Interviewer: The target is the alkaline proteinase inhibitor/outer membrane lipoprotein Omp19 domain-containing protein from Methylobacteriaceae.

Target sequence: MSLAGFVRAAGLALGLAASAAEAGLSDYQGAWLLSGRGCAEVYSSSGKGTAFKTPLDIFAPAFVISGKQLRTPMASCRIRSIRPVGDRQRLVLDCANGVAANDVTVLLATAPNGALRRYYSDQDPTGVDYQRCAK

Starting minibinder: NEELIRKMLEYFRFWLGFPSSPEDEEEVRRIVERAVEENAEDEDQEFTDEEIRRIFFQAFRAILRFLRRRRRERQ

Folding the sequences together gives this model.
Amino acid sequence: MSLAGFVRAAGLALGLAASAAEAGLSDYQGAWLLSGRGCAEVYSSSGKGTAFKTPLDIFAPAFVISGKQLRTPMASCRIRSIRPVGDRQRLVLDCANGVAANDVTVLLATAPNGALRRYYSDQDPTGVDYQRCAK
Amino acid sequence: NEELIRKMLEYFRFWLGFPSSPEDEEEVRRIVERAVEENAEDEDQEFTDEEIRRIFFQAFRAILRFLRRRRRERQ
């Protein structure tokens, strides 16, 4: 059965009880913000924290990945799966906000300078870069 | 009104990861524009945070309805 993720879990000898989904998420952990914006405008502790600052900017182009959770200012999501698609990772999220629950698909890759690159479709060759504001 | 429309479209693109086609993207834009315009008394309207939330969720529900319909059509 479906076990490409488990094949990569061969690193379990490190003593961590991470699930296959969590094993694929280590490079994506942290507080992220669209590159070109200031971390202190969005995140607590002068932009070095992982909590969103008060007052909240509900439209901030930002997300926090912590464990199997992904949070935006308006929604909370659980990362249901991560699957490689070429040189990208496809994440399927179970998300909820104040009015609805829905699935969201996110395509991510790491970028050379420590950035996280998000693609909007399989056909998007460029994507947009997010800076890490905190781990 | 135009700035709110832009912010909402940017957020929906980020949140929903869509649209899959230029035609779907244009329809999402129309839905957002309609939601803002239906709640504005004039083009210079400033909205309270509560009004913005209401407009956002009005648009969000309509977008989800549209995308579910398109998914059925693309089977």
């Amino acid at each position: 059965m479906s076990l490409a993720g488990f094949v990569r879990a061969a690193g379990l000898a490190l003593g961590l009880a991470a699930s296959a989904a969590e094993a694929g998420l280590s490079d994506y952990q942290g507080a992220w913000l669209l590159s070109g914006r200031g971390c202190a405008e969005v995140y607590s502790s002068s932009g070095k924290g992982t909590a969103f600052k008060t007052p909240l900017d509900i439209f901030a182009p930002a997300f926090v990945i912590s464990g199997k959770q992904l949070r935006t200012p308006m929604a909370s999501c659980r990362i249901r799966s991560i699957r490689p698609v070429g040189d990208r990772q496809r994440l399927v999220l179970d998300c909820a906000n104040g009015v609805a629950a829905n699935d969201v698909t996110v395509l991510l890759a790491t970028a050379p300078n420590g950035a996280l690159r998000r693609y909007y479709s399989d056909q998007d060759p460029t994507g947009v870069d997010y800076q890490r504001c905190a781990k | 009104n135009e700035e709110l429309i832009r912010k909402m479209l940017e957020y929906f693109r980020f949140w929903l990861g869509f649209p899959s086609s230029p035609e779907d993207e244009e329809e999402v834009r129309r839905i957002v524009e309609r939601a803002v315009e239906e709640n504005a008394e004039d083009e210079d309207q400033e909205f309270t945070d509560e009004e913005i939330r209401r407009i956002f969720f009005q648009a969000f529900r309509a977008i989800l309805r549209f995308l579910r319909r398109r998914r059925r059509e693309r089977q």

Designer: All structures and binding outcomes here are predictions from modelled interfaces, not measurements.

Interviewer: What happens with K to D at position 7 and I to V at position 52 of the binder?

Designer: The calculation disfavors that variant. K7 in helix 1 and I52 in helix 3 both lie against the target's F59. Shortening them may weaken that cover, but the variant has no reliable modelled placement, so its contacts are unknown.

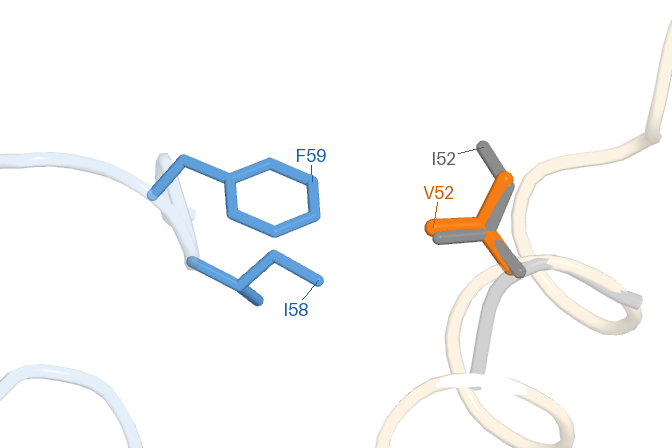
I to V at position 52 beside target I58 and F59, with the old side chain gray, the new orange and target residues blue. Each close-up shows one of several predicted models, with close polar atoms joined by dashes; the text goes by what most predictions agree on, which may be fewer bonds.

Interviewer: And K to E at position 7, with L to Q at position 16?

Designer: The prediction hardly moves. E7 still meets target F59, suggesting that a positive charge is dispensable there. In the binder's loop, L16 grazes target N102 and V104, while Q16 hydrogen-bonds to N102.

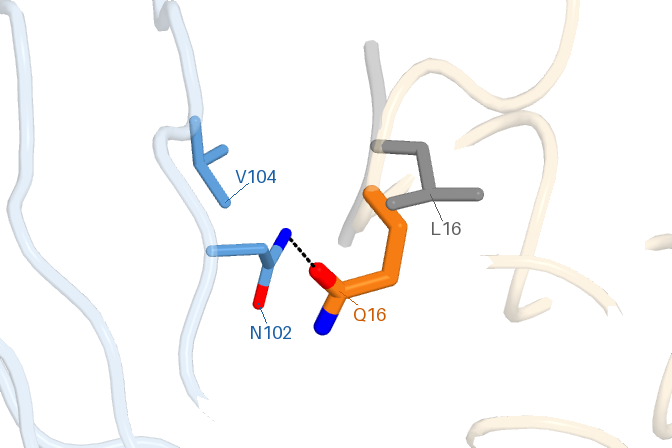
L to Q at position 16, with target N102 and V104.

Interviewer: What about E to T at position 10?

Designer: The calculation is indifferent. Neither side chain at this helix 1 position keeps a lasting contact with the target, though binder F14 picks up target R118.

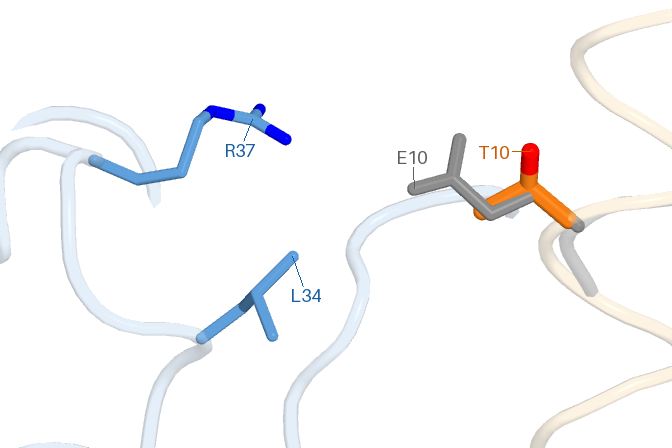
E to T at position 10, with target L34 and R37.

Interviewer: R to Q at position 13, plus R to N at position 68?

Designer: That comes out level with the running best, still the starting design. Q13 brushes target Y120 as R13 does, and N68 loses only a faint touch on target A101. Neither arginine seems essential here.

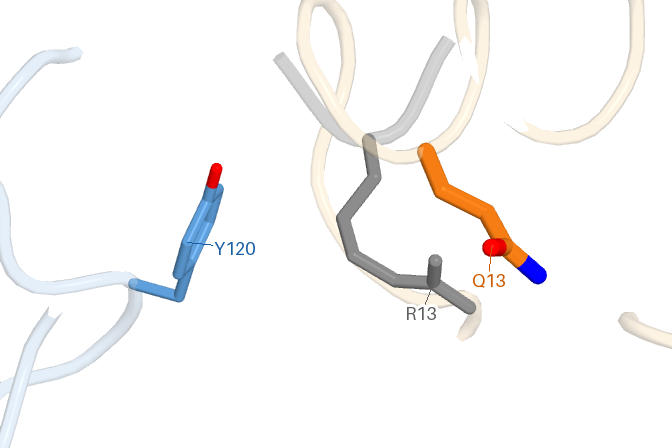
R to Q at position 13, with target Y120.

Interviewer: How does F to Y at position 56 fare?

Designer: It is neither favored nor disfavored. This helix 3 ring keeps target M74 but leaves F59. Binder Y11 gains a hydrogen bond to the M74 backbone and F14 reaches target R118, while binder L64 loses target N102. The changes may cancel.

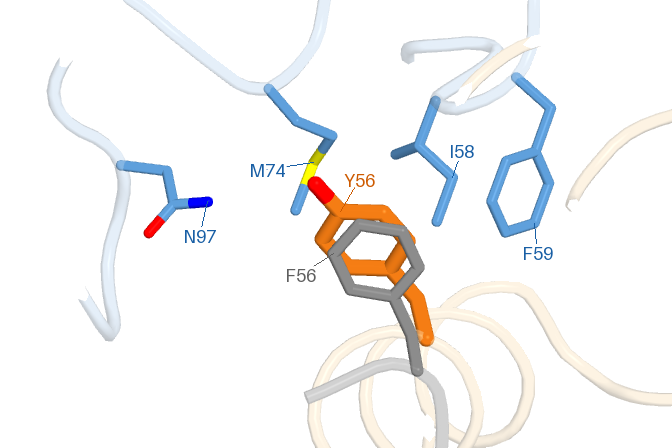
F to Y at position 56, with target I58, F59, M74 and N97.

Interviewer: Take K to T at position 7 with E to D at position 10.

Designer: This pair is disfavored, and the model cannot place the binder with confidence. Threonine may be too short to replace K7 against target F59, and both new residues suit helices less well. Neither swap can be blamed alone.

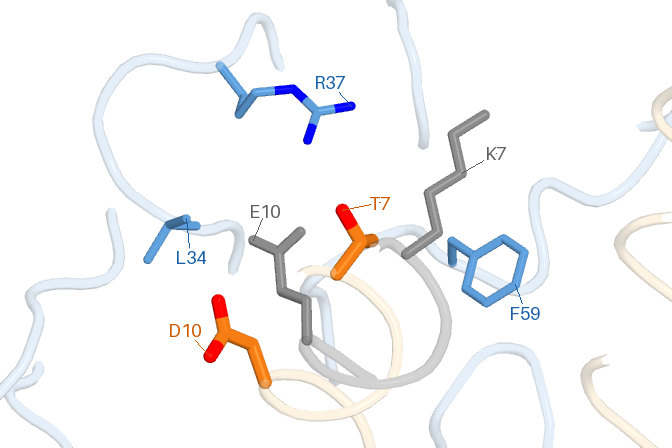
K to T at position 7 and E to D at position 10, with target L34, R37 and F59.

Interviewer: What if L to I at position 4 accompanies F to Y at position 56?

Designer: There is no appreciable change. Binder L4 and F56 both touch target F59, whereas I4 drops away and Y56 holds only M74. Some of the cover around F59 appears expendable.

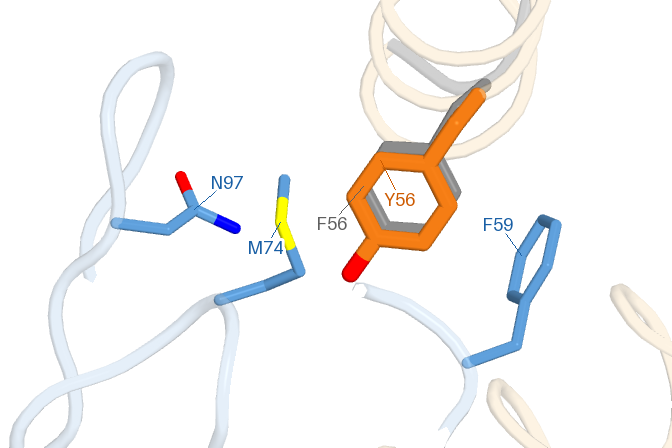
F to Y at position 56, with target F59, M74 and N97.

Interviewer: D to R at position 49, and F to Y at position 57?

Designer: The calculation favors this variant, which becomes the running best. In helix 3, R49 reaches target P55, where D49 has no stable partner. Y57 keeps the phenylalanine's contacts with target M74, N97 and V99 and adds G98, while binder F60 gains target A100. Broader coverage of these loops plausibly helps, though the credit cannot be divided.

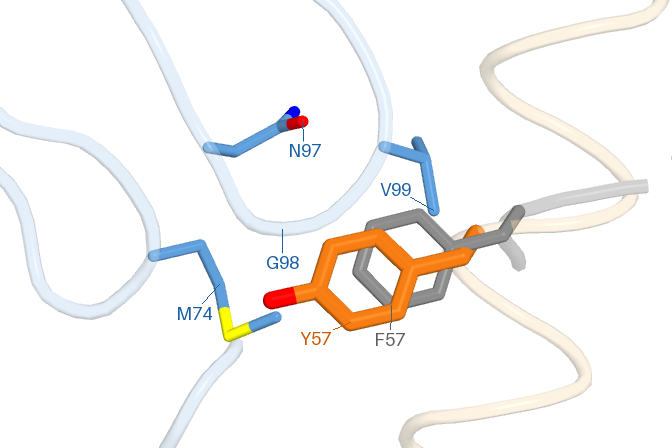
F to Y at position 57, with target M74, N97, G98 and V99.

Interviewer: How about M to L at position 8 and A to I at position 35?

Designer: They leave the prediction about where it is. L8 supplies a nonpolar surface to target F59, as M8 does. Position 35, in helix 2, stays out of the interface with either residue.

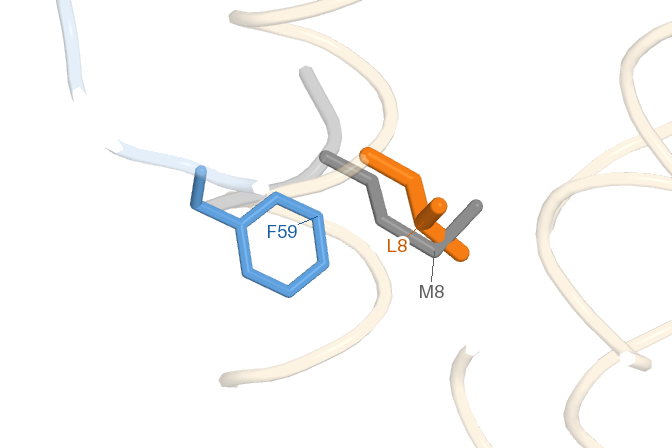
M to L at position 8, with target F59.

Interviewer: What does G to N at position 17 do?

Designer: It is favored and carried forward. The loop glycine only skims target Y120, but asparagine settles against target V104 and T105 and hydrogen-bonds to the T105 backbone. A small polar side chain seems well suited to the exposed backbone of this strand.

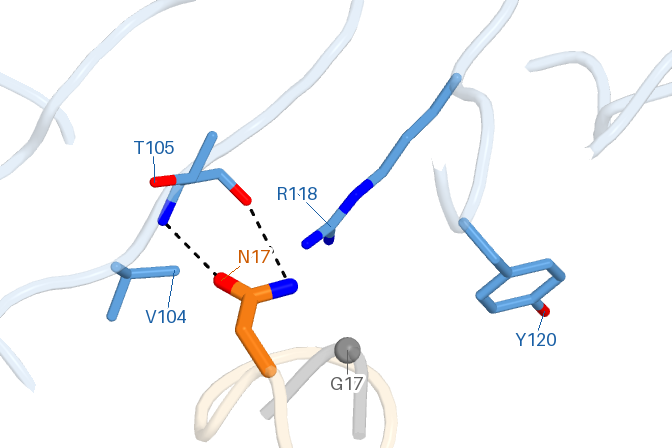
G to N at position 17, with target V104, T105, R118 and Y120.

Interviewer: And R to K at position 53 together with R to N at position 61?

Designer: That variant is strongly disfavored. In helix 3, R53 lightly touches target I58 and M74, while K53 rests more fully on I58. N61 meets target V99, as R61 does. Binder F14 and F60 even gain target F63 and N97, respectively, so the contacts don't explain the drop.

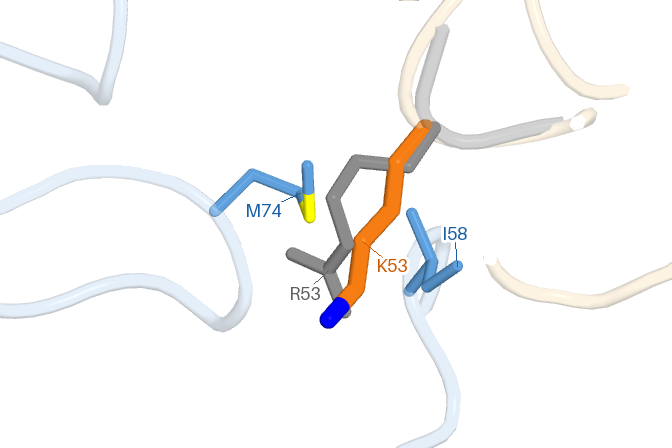
R to K at position 53, with target I58 and M74.

Interviewer: L to V at position 16?

Designer: Valine is favored by the calculation and joins the running best. Like leucine, it only grazes target N102, but neighboring binder N17 gains a hydrogen bond to the backbone of target D103. Valine's branching near the backbone may shape the loop for that bond.

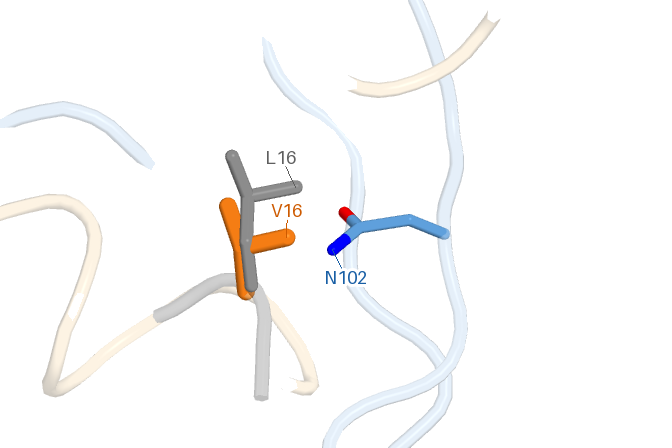
L to V at position 16, with target N102.

Interviewer: What of F to Q at position 14, with I to T at position 52?

Designer: The pair is favored, and both swaps stay. Q14, in helix 1, keeps the backbone hydrogen bond with target R118 but gives up the ring's packing against R118 and Y120. Binder R13 also loses Y120, and T52 touches target F59 as I52 does. Shedding partly exposed nonpolar surface might help, but the contacts offer no clear reason.

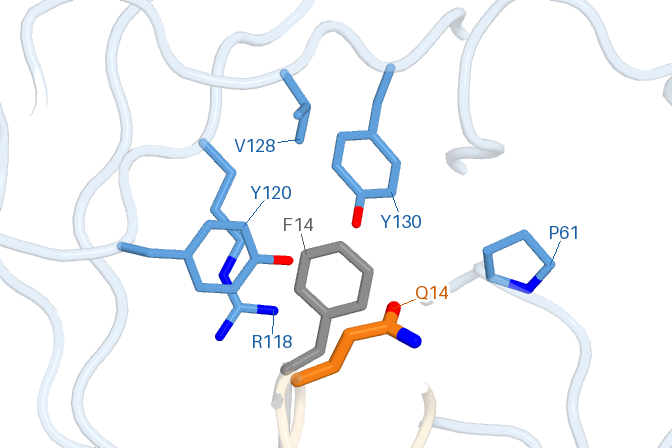
F to Q at position 14, with target P61, R118, Y120, V128 and Y130.

Interviewer: R to Y at position 49?

Designer: The calculation calls it roughly even, so R49 stays. Tyrosine trades arginine's contact with target P55 for L56 and I58. Either large side chain can apparently find a resting place along this loop.

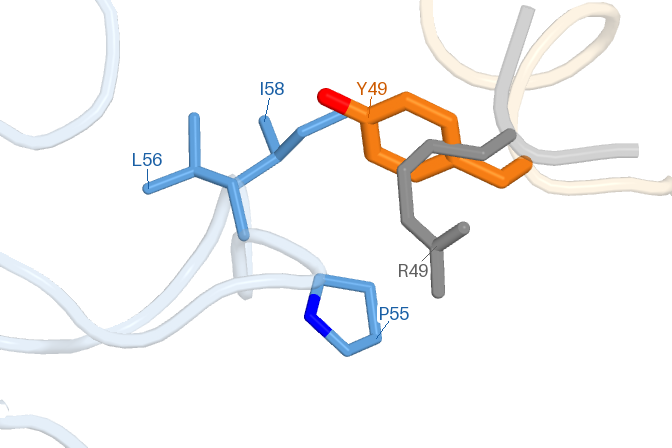
R to Y at position 49, with target P55, L56 and I58.

Interviewer: And K to R at position 7?

Designer: It makes little difference, and K7 remains. R7 keeps target F59 and adds a salt bridge to target D57. Exposed charge pairs often gain little because water competes for both partners, which may apply here.

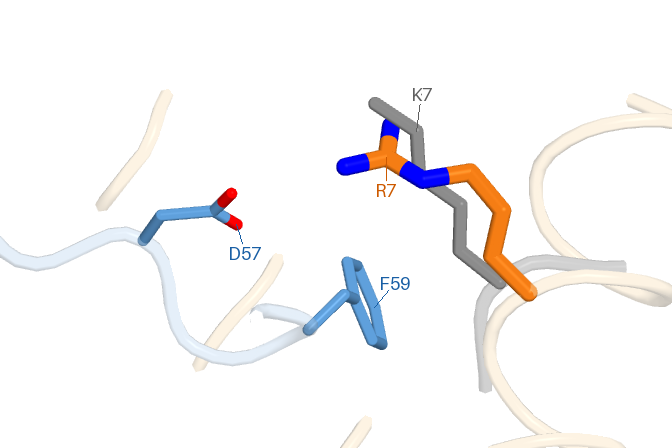
K to R at position 7, with target D57 and F59.

Interviewer: How does N to L at position 17 compare?

Designer: Leucine is disfavored. Asparagine sits against target V104 and hydrogen-bonds to the backbone at D103 and T105, while leucine makes no persistent contact. Binder F18 gains target T105, L107 and Y120, but binder Y11 loses target F59. The new packing apparently cannot replace what is lost.

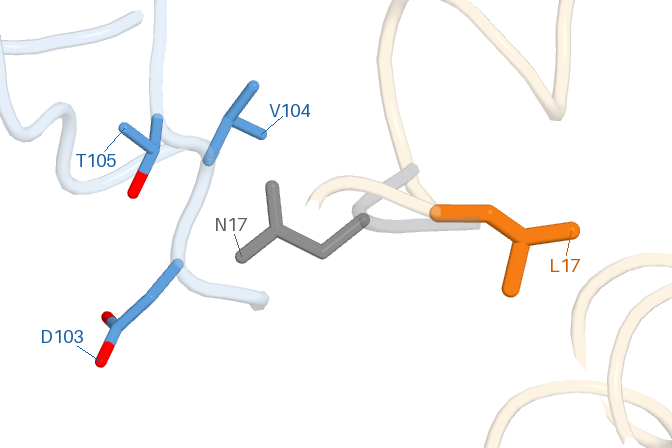
N to L at position 17, with target D103, V104 and T105.

Interviewer: What about V to A at position 16?

Designer: The calculation disfavors it. Both residues just brush target N102, so direct contact doesn't account for the difference. With valine preferred over both the larger leucine and the smaller alanine, its effect on loop shape is a plausible explanation.

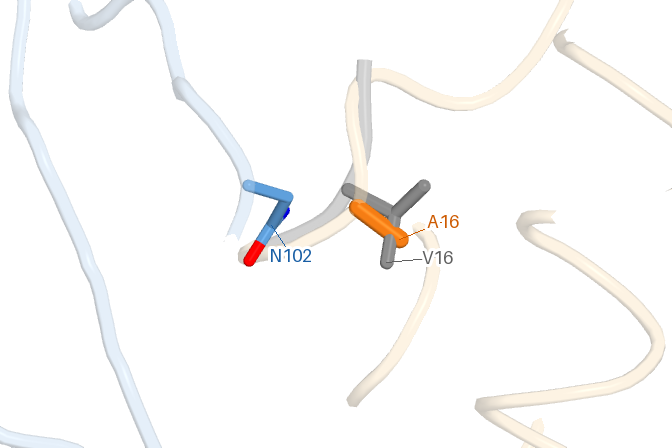
V to A at position 16, with target N102.

Interviewer: Which design comes out best overall?

Designer: The one carrying Q14, V16, N17, R49, T52 and Y57. The calculation favors it over the start by a wide margin, and its interface is modelled with confidence.

Its sequence is: NEELIRKMLEYFRQWVNFPSSPEDEEEVRRIVERAVEENAEDEDQEFTREETRRIFYQAFRAILRFLRRRRRERQ

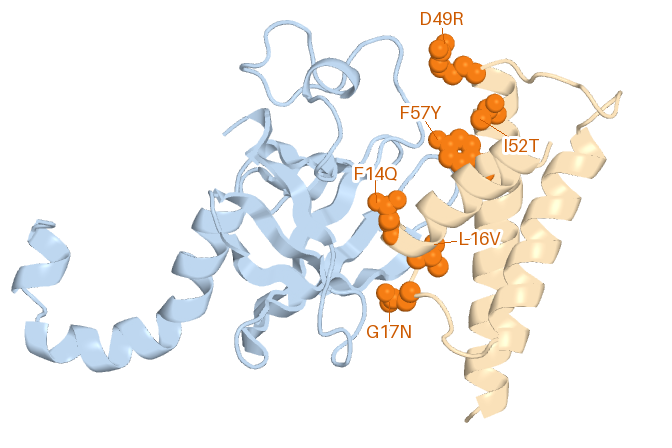
The whole final complex, with the target pale blue, the binder pale orange and side chains that differ from the start as orange spheres.

Interviewer: So what does this target want from a binder?

Designer: The predictions favor surrounding target F59 with binder L4, K7, M8, Y11 and T52, largely through nonpolar surfaces. Position 7 accepts long side chains of either charge. Aromatic residues carry the center: binder Y11, F56 and Y57 meet target M74, and Y57 and F60 cover the target loop from N97 to A100. Binder W15 lies against target F63, L70 and T72, although no variant tests its importance, or that of Y11 or F60.

Along the target strand from D103 to T105, the predictions favor binder N17 for backbone hydrogen bonds, with valine beside it at 16. Position 49 takes arginine or tyrosine, and position 14 can be polar.

They argue against leucine at 17, alanine at 16 and especially replacing R53 and R61 together with lysine and asparagine. Short residues at 7 are also suspect, though they appear only in paired swaps.